User: The target is a DUF3243 domain-containing protein from Bacillales: MLSSFEGFKSYLGDKVSKGEKLGMNEEQLAKTAQKVADYLAKHEEPRNREENLLHELWKVGDKEQQHHLANMLVRLVQ

The starting binder is an antibody Fv: VH: QITLKESGPTLVKPTQTLTLTCTVSGFSLDFVAVNWIRQPPGKALEWLGVIFEFDVTFYNAAFMSRLTITKDNSKNQVVLTMNNMDPVDTATYYCARIDLDSDIPYFDYWGQGTLVTVSS VL: DIQMTQSPSSLSASVGDRVTITCKASQDVYDAVAWYQQKPGKAPKLLIYDASNRETGVPDRFSGSGYGTDFTFTISSLQPEDIATYFCQQARKIPRTFGQGTKLEIK

Modelled complex:
Amino acid sequence: MLSSFEGFKSYLGDKVSKGEKLGMNEEQLAKTAQKVADYLAKHEEPRNREENLLHELWKVGDKEQQHHLANMLVRLVQ
Amino acid sequence: QITLKESGPTLVKPTQTLTLTCTVSGFSLDFVAVNWIRQPPGKALEWLGVIFEFDVTFYNAAFMSRLTITKDNSKNQVVLTMNNMDPVDTATYYCARIDLDSDIPYFDYWGQGTLVTVSS
Amino acid sequence: DIQMTQSPSSLSASVGDRVTITCKASQDVYDAVAWYQQKPGKAPKLLIYDASNRETGVPDRFSGSGYGTDFTFTISSLQPEDIATYFCQQARKIPRTFGQGTKLEIK
């Protein structure tokens, strides 16, 4: 699933789609994506250059910065 | 085969904390959203909150200061905690699920409901 | 929050009658509306989802229609076992909100 950046986008897109089914607005989707990204950062190794870049950005950001990056990722897969 | 069952019935005194456990069977909590919904006697249903994958939670703003929803996938349990109970919180409380892998994002299965009475 | 306003609040009809219940949303909910049947002492049962789709096992006499803010639920030929309270519910936004219900009785 996460072996390519297209696979990563598909994975996140599935989570965003489920959130939309639950009636989440953009802020709520970003909060959900933030929790997904936190999980992935703790439990998965980046498998390509794009994922490594995202991982490095995630690690240096505070919670507010992570939330905004998560919001950008939500928009990317919508 | 799919079931949800709320603990109780429960009698609590004003100011006390309510704890309800929803025990599920026939499905995995991994891919559903579990909701708590209550119905005061003779009144409309009120949505209280939801717990979703990765412990993502959302609460009704009217209750969010005193609500906590948690889950334990290994025990097939979802727990509602509601602080500072008042007689107006007397209601039948339901847990209900939304199957996130289906095209039906509505409450397809409900528990039987549990009566919570708040009185001195 | 999206308010769901349901009418009538109660209704009395004869077996075989066509029954119509309406629900109005305070905001555009597209087709994200469900209808539930709740019999006394029981949890609600989902009948109609996405405004017009019958859930599995729901008899053909139950139907729904609408889009946007105005929604209609119909029982084409009322049966004795249809005595219940019926609720609409919007699923467009959190919090999910419900109509106040229509209590249906048989004359």

Where does it sit?

Advisor: On a mostly helical patch spanning target K21 to Y39, with G23 and M24 in a loop. Numbering is sequential along each chain, not by an antibody scheme. All structures and outcomes here are predictions, untested by experiment.

User: Does F to Y at heavy-chain position 54 improve affinity? The phenylalanine rests against target K15, V36 and Y39.

Advisor: Yes, predicted affinity improves, making this the current lead. Tyrosine keeps target V36 and Y39, though several other contacts disappear. A more polar ring may suit this spot, but the contacts don't explain the gain.

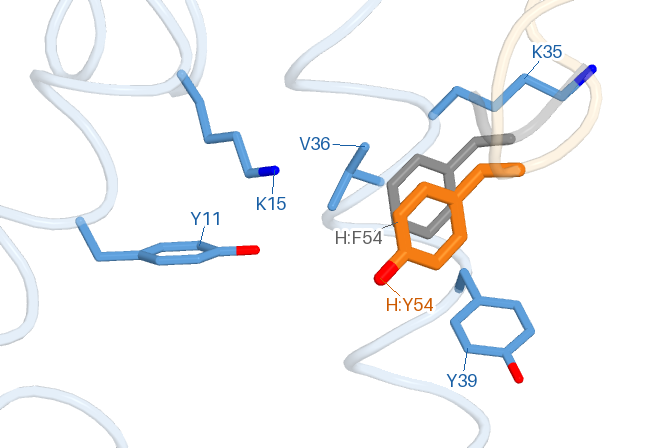
Heavy-chain F (gray) to Y (orange) at position 54, with target K15, V36 and Y39 in blue. Throughout, dashed lines are the polar contacts of just the one model drawn; some don't hold up in repeat predictions, and the text doesn't count them.

User: Might F to P at heavy-chain position 52, with P to S at heavy-chain position 105, weaken binding? F52 touches target L22 and M24, and P105 touches target K21.

Advisor: Yes, much poorer binding is expected, and no reliable pose emerges. Lost nonpolar packing or altered loop shapes could be responsible.

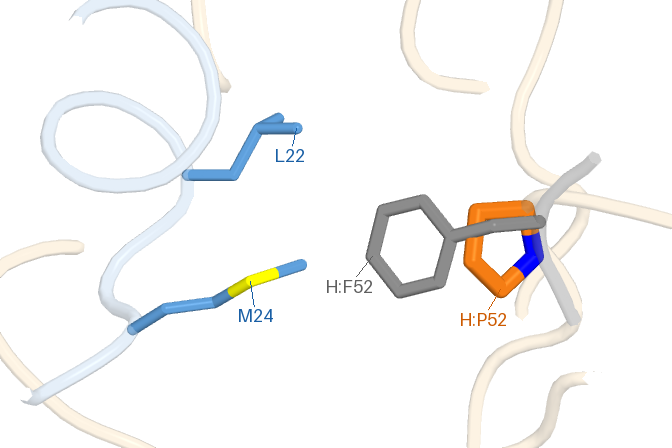
Heavy-chain F to P at position 52, overlaid on the earlier pose beside target L22 and M24.

User: How does V to W at heavy-chain position 56, with F to S at heavy-chain position 58, compare with the current lead? V56 meets target T32 and K35, and F58 meets target M24 and Q28.

Advisor: It is predicted to fall short. The antibody shifts, with W56 against target Q28 and K31 and S58 hydrogen-bonding to the target G23 backbone. Heavy-chain Y54 loses target V36 and Y39, which probably contributes.

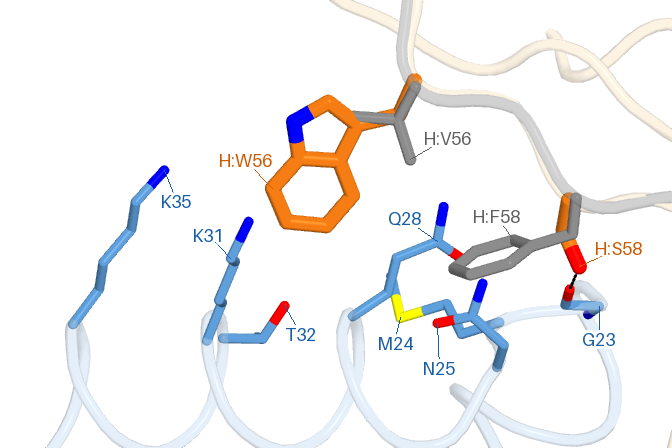
Heavy-chain V to W at position 56 and F to S at 58 near target G23, Q28 and K31, with the old binder overlaid on the new pose.

User: What follows from E to P at heavy-chain position 53 with K to T at light-chain position 93? E53 forms a salt bridge with target K15, while K93 grazes target G23.

Advisor: Improvement, as modelled, so both join the current lead. P53 makes no lasting contact, and T93 still grazes target G23. Target L22 loses heavy-chain I98 but gains heavy-chain P105 and a backbone hydrogen bond from light-chain R96. Proline may stiffen its loop helpfully, though neither mutation is tested alone.

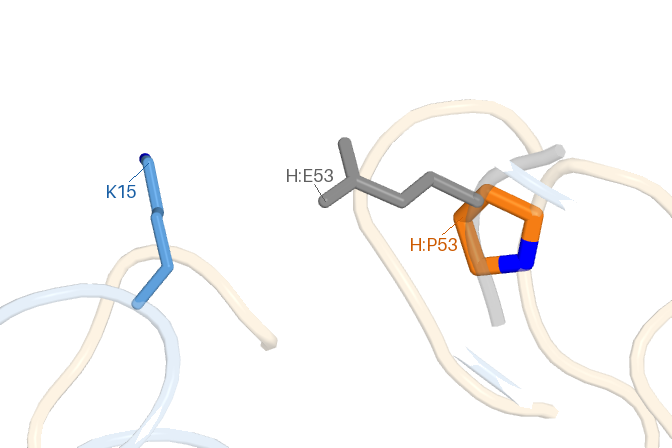
Heavy-chain E to P at position 53, with target K15.

User: Is P to G at heavy-chain position 105, with E to F at light-chain position 55, a gain, a loss or neutral? P105 lies against target K21 and L22; E55 has no stable contact.

Advisor: A large predicted loss, with no dependable placement. Glycine may loosen the third heavy-chain binding loop, but this step cannot separate the two mutations.

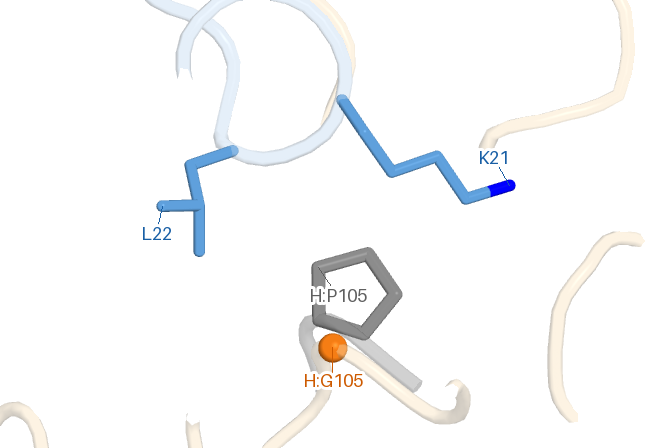
Heavy-chain P to G at position 105, overlaid on the earlier pose beside target K21 and L22.

User: Would I to V at heavy-chain position 104, with P to S at heavy-chain position 105, be preferred? Only the proline has steady contacts, with target K21 and L22.

Advisor: No, the current lead is expected to bind far better. V104 brushes target K18 and S105 hydrogen-bonds to it. However, position 105 leaves target K21 and L22, and light-chain I94 loses its backbone bond to target G23. The new polar contacts apparently cannot compensate.

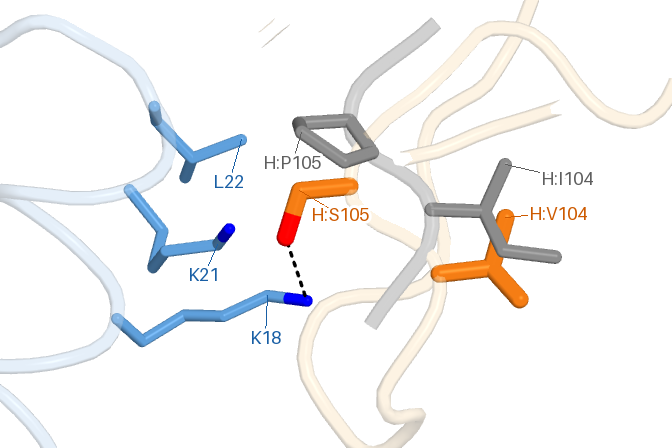
Heavy-chain I to V at position 104 and P to S at 105, with target K18, K21 and L22.

User: Does P to G at heavy-chain position 105 alone improve affinity? It removes the ring touching target K21 and L22.

Advisor: No, computed affinity drops sharply, and the pose is uncertain. Glycine alone is enough to cause this, probably by removing packing and adding flexibility.

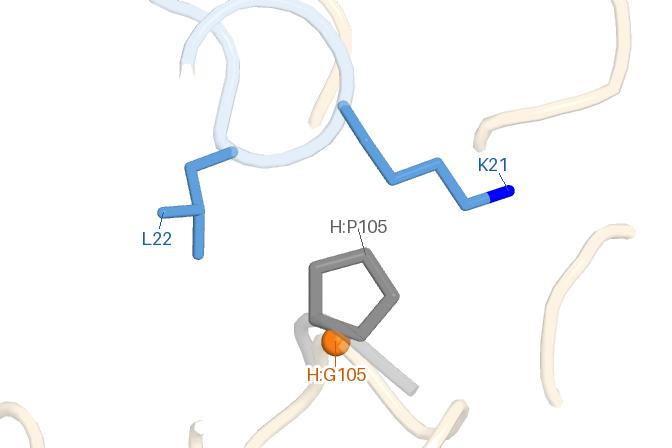
Heavy-chain P to G at position 105, superimposed on the earlier pose with target K21 and L22.

User: Might F to Y at heavy-chain position 58 weaken binding? That ring contacts target M24 and Q28.

Advisor: Yes, far poorer binding is expected, without a trustworthy pose. The added hydroxyl may be hard to fit or costly to bury here.

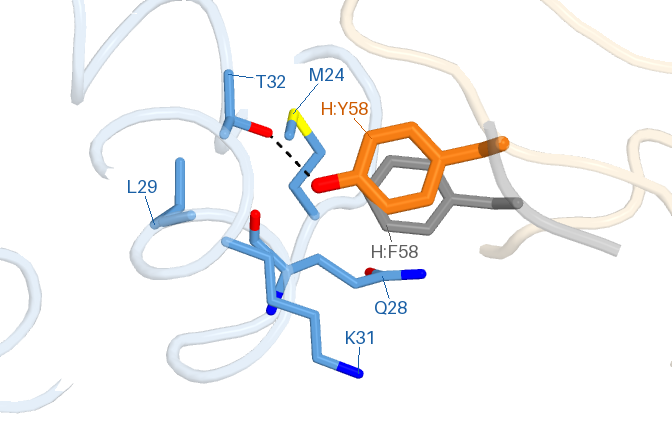
Heavy-chain F to Y at position 58, with target M24, Q28, K31 and T32.

User: How does P to Q at heavy-chain position 105, with I to L at light-chain position 94, compare? P105 touches target K21 and L22; I94 touches target G23 and shares a backbone hydrogen bond with it.

Advisor: It falls far short of the current lead in the predictions, with no clear placement. Polar glutamine may be a poor partner for target L22, though either mutation could contribute.

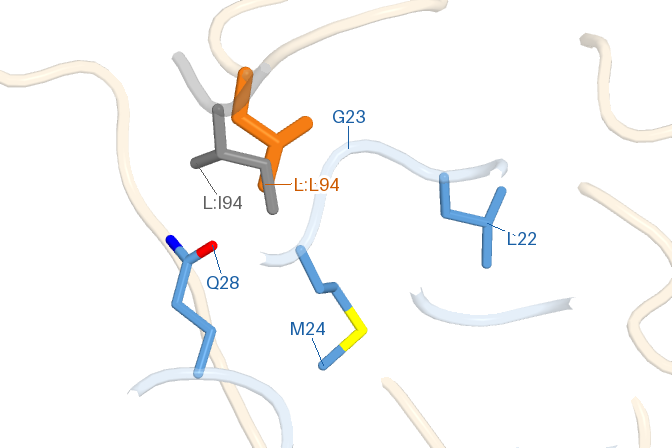
Light-chain I to L at position 94, with target L22, G23, M24 and Q28.

User: What follows from R to F at light-chain position 96? The arginine hydrogen-bonds to the target L22 backbone.

Advisor: Decline, predicted to be steep. No convincing pose remains, plausibly because phenylalanine's side chain cannot donate that bond.

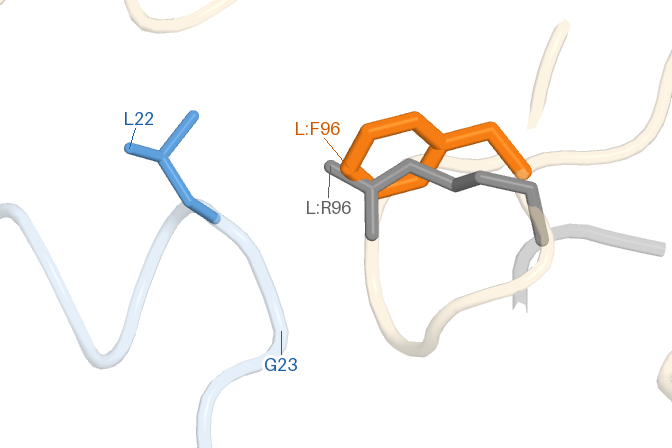
Light-chain R to F at position 96, with target L22 and G23.

User: Is F to D at heavy-chain position 31, with P to S at light-chain position 95, a gain, a loss or neutral? Neither residue consistently touches the target.

Advisor: A predicted gain, and both enter the current lead. Neither new residue makes steady contact, but light-chain I94 adds target L22 and M24, while heavy-chain F58 loses M24. Serine may let its neighbour settle differently, though the aspartate could also matter.

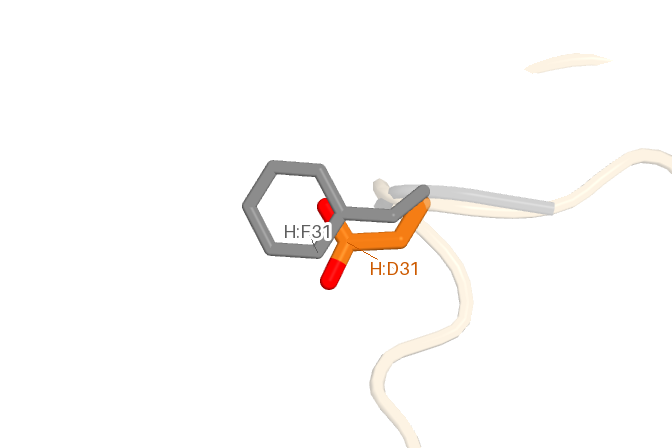
Heavy-chain F to D at position 31, with no target residue close enough to draw.

User: Would F to Y at heavy-chain position 52, with V to Q at heavy-chain position 56, be preferred? F52 touches target M24, and V56 touches target T32 and K35.

Advisor: No, the current lead is expected to bind much better, and the variant's pose is unresolved. Both mutations add polarity where nonpolar packing seems favored.

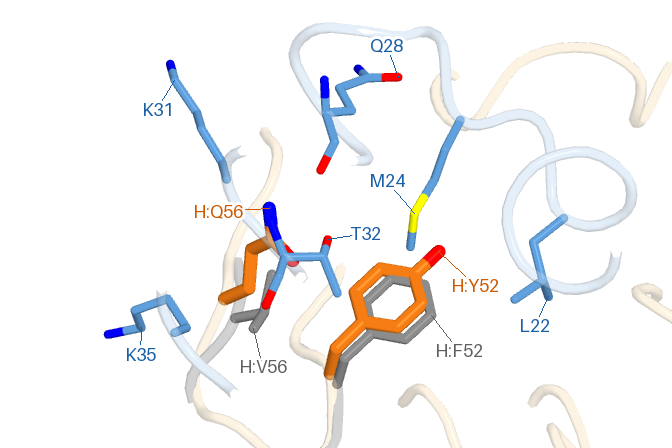
Heavy-chain F to Y at position 52 and V to Q at 56, overlaid on the earlier pose near target M24, T32 and K35.

User: Does P to L at heavy-chain position 105, with I to L at light-chain position 94, improve affinity? P105 meets target K21 and L22; I94 now spans target L22, G23, M24 and Q28.

Advisor: No, predicted affinity is about steady, so the current lead stays. L105 keeps both contacts and adds target K18, and L94 retains the backbone bond to target G23. Light-chain D50 loses its salt bridge to target K21. Leucine's nonpolar bulk may replace proline's in a way that glycine, serine and glutamine cannot.

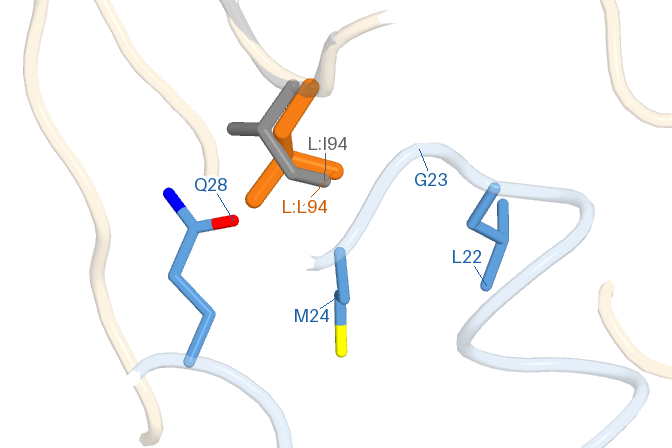
Light-chain I to L at position 94, beside target L22, G23, M24 and Q28.

User: Might Y to H at heavy-chain position 54 weaken binding? The tyrosine rests on target V36 and Y39.

Advisor: No, similar binding is expected, and tyrosine stays. Histidine keeps both contacts, suggesting that another polar aromatic ring can serve.

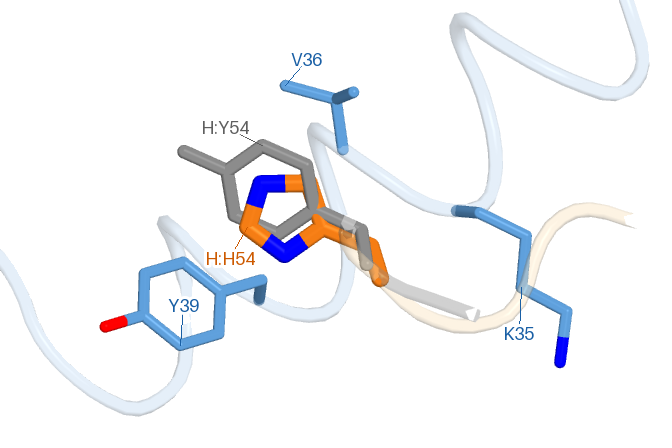
Heavy-chain Y to H at position 54, with target K35, V36 and Y39.

User: How does Y to M at heavy-chain position 54, with D to Y at heavy-chain position 103, compare? Y54 contacts target V36 and Y39, while D103 skims target K21.

Advisor: It is predicted to fall short of the current lead. M54 keeps both contacts and Y103 leans on target K18. Losing a ring, or a negative charge near lysines, might be the cost, but the contacts don't settle it.

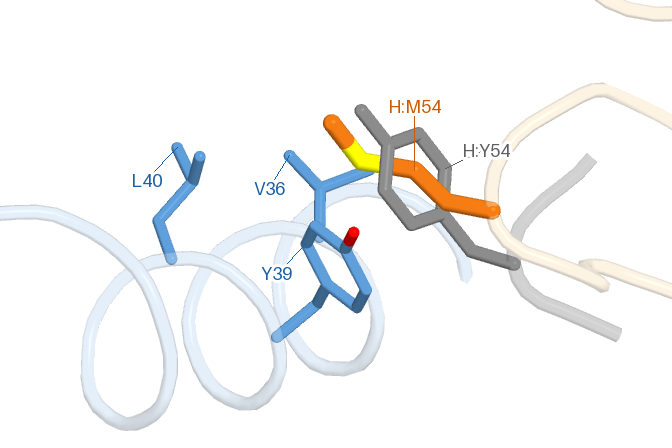
Heavy-chain Y to M at position 54, with target V36, Y39 and L40.

User: Which design is best overall, and what does this target want?

Advisor: The predictions favor this one: VH: QITLKESGPTLVKPTQTLTLTCTVSGFSLDDVAVNWIRQPPGKALEWLGVIFPYDVTFYNAAFMSRLTITKDNSKNQVVLTMNNMDPVDTATYYCARIDLDSDIPYFDYWGQGTLVTVSS VL: DIQMTQSPSSLSASVGDRVTITCKASQDVYDAVAWYQQKPGKAPKLLIYDASNRETGVPDRFSGSGYGTDFTFTISSLQPEDIATYFCQQARTISRTFGQGTKLEIK

It carries heavy-chain F to D at position 31, E to P at 53 and F to Y at 54, plus light-chain K to T at 93 and P to S at 95. It is predicted to bind far better than the start, with moderate confidence in the interface.

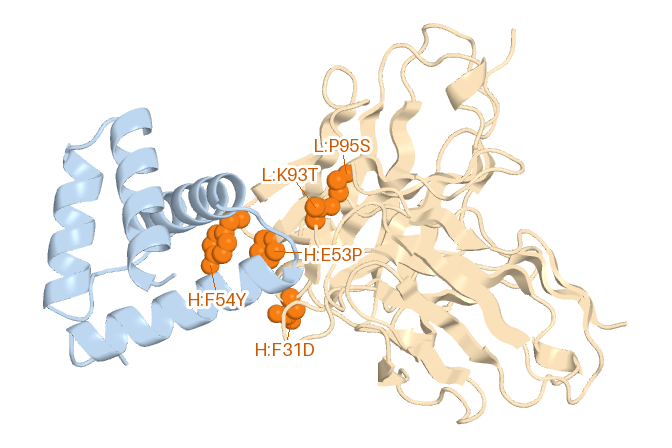
The final complex, with the target pale blue, the binder pale orange and mutated side chains as orange spheres.

The predictions favor nonpolar packing and backbone hydrogen bonds around target K21 to M24. That means proline or possibly leucine at heavy-chain 105, isoleucine or possibly leucine at light-chain 94, and arginine at light-chain 96, supported by heavy-chain L100 and the light-chain D50 salt bridge. From target M24 to Y39, they favor heavy-chain F52, V56 and F58, with a polar aromatic ring at 54.

They disfavor glycine at heavy-chain 105, tyrosine at heavy-chain 58 and phenylalanine at light-chain 96. Polar replacements at heavy-chain 52, 56 and 105 also look unfavorable, though that evidence comes only from paired mutations.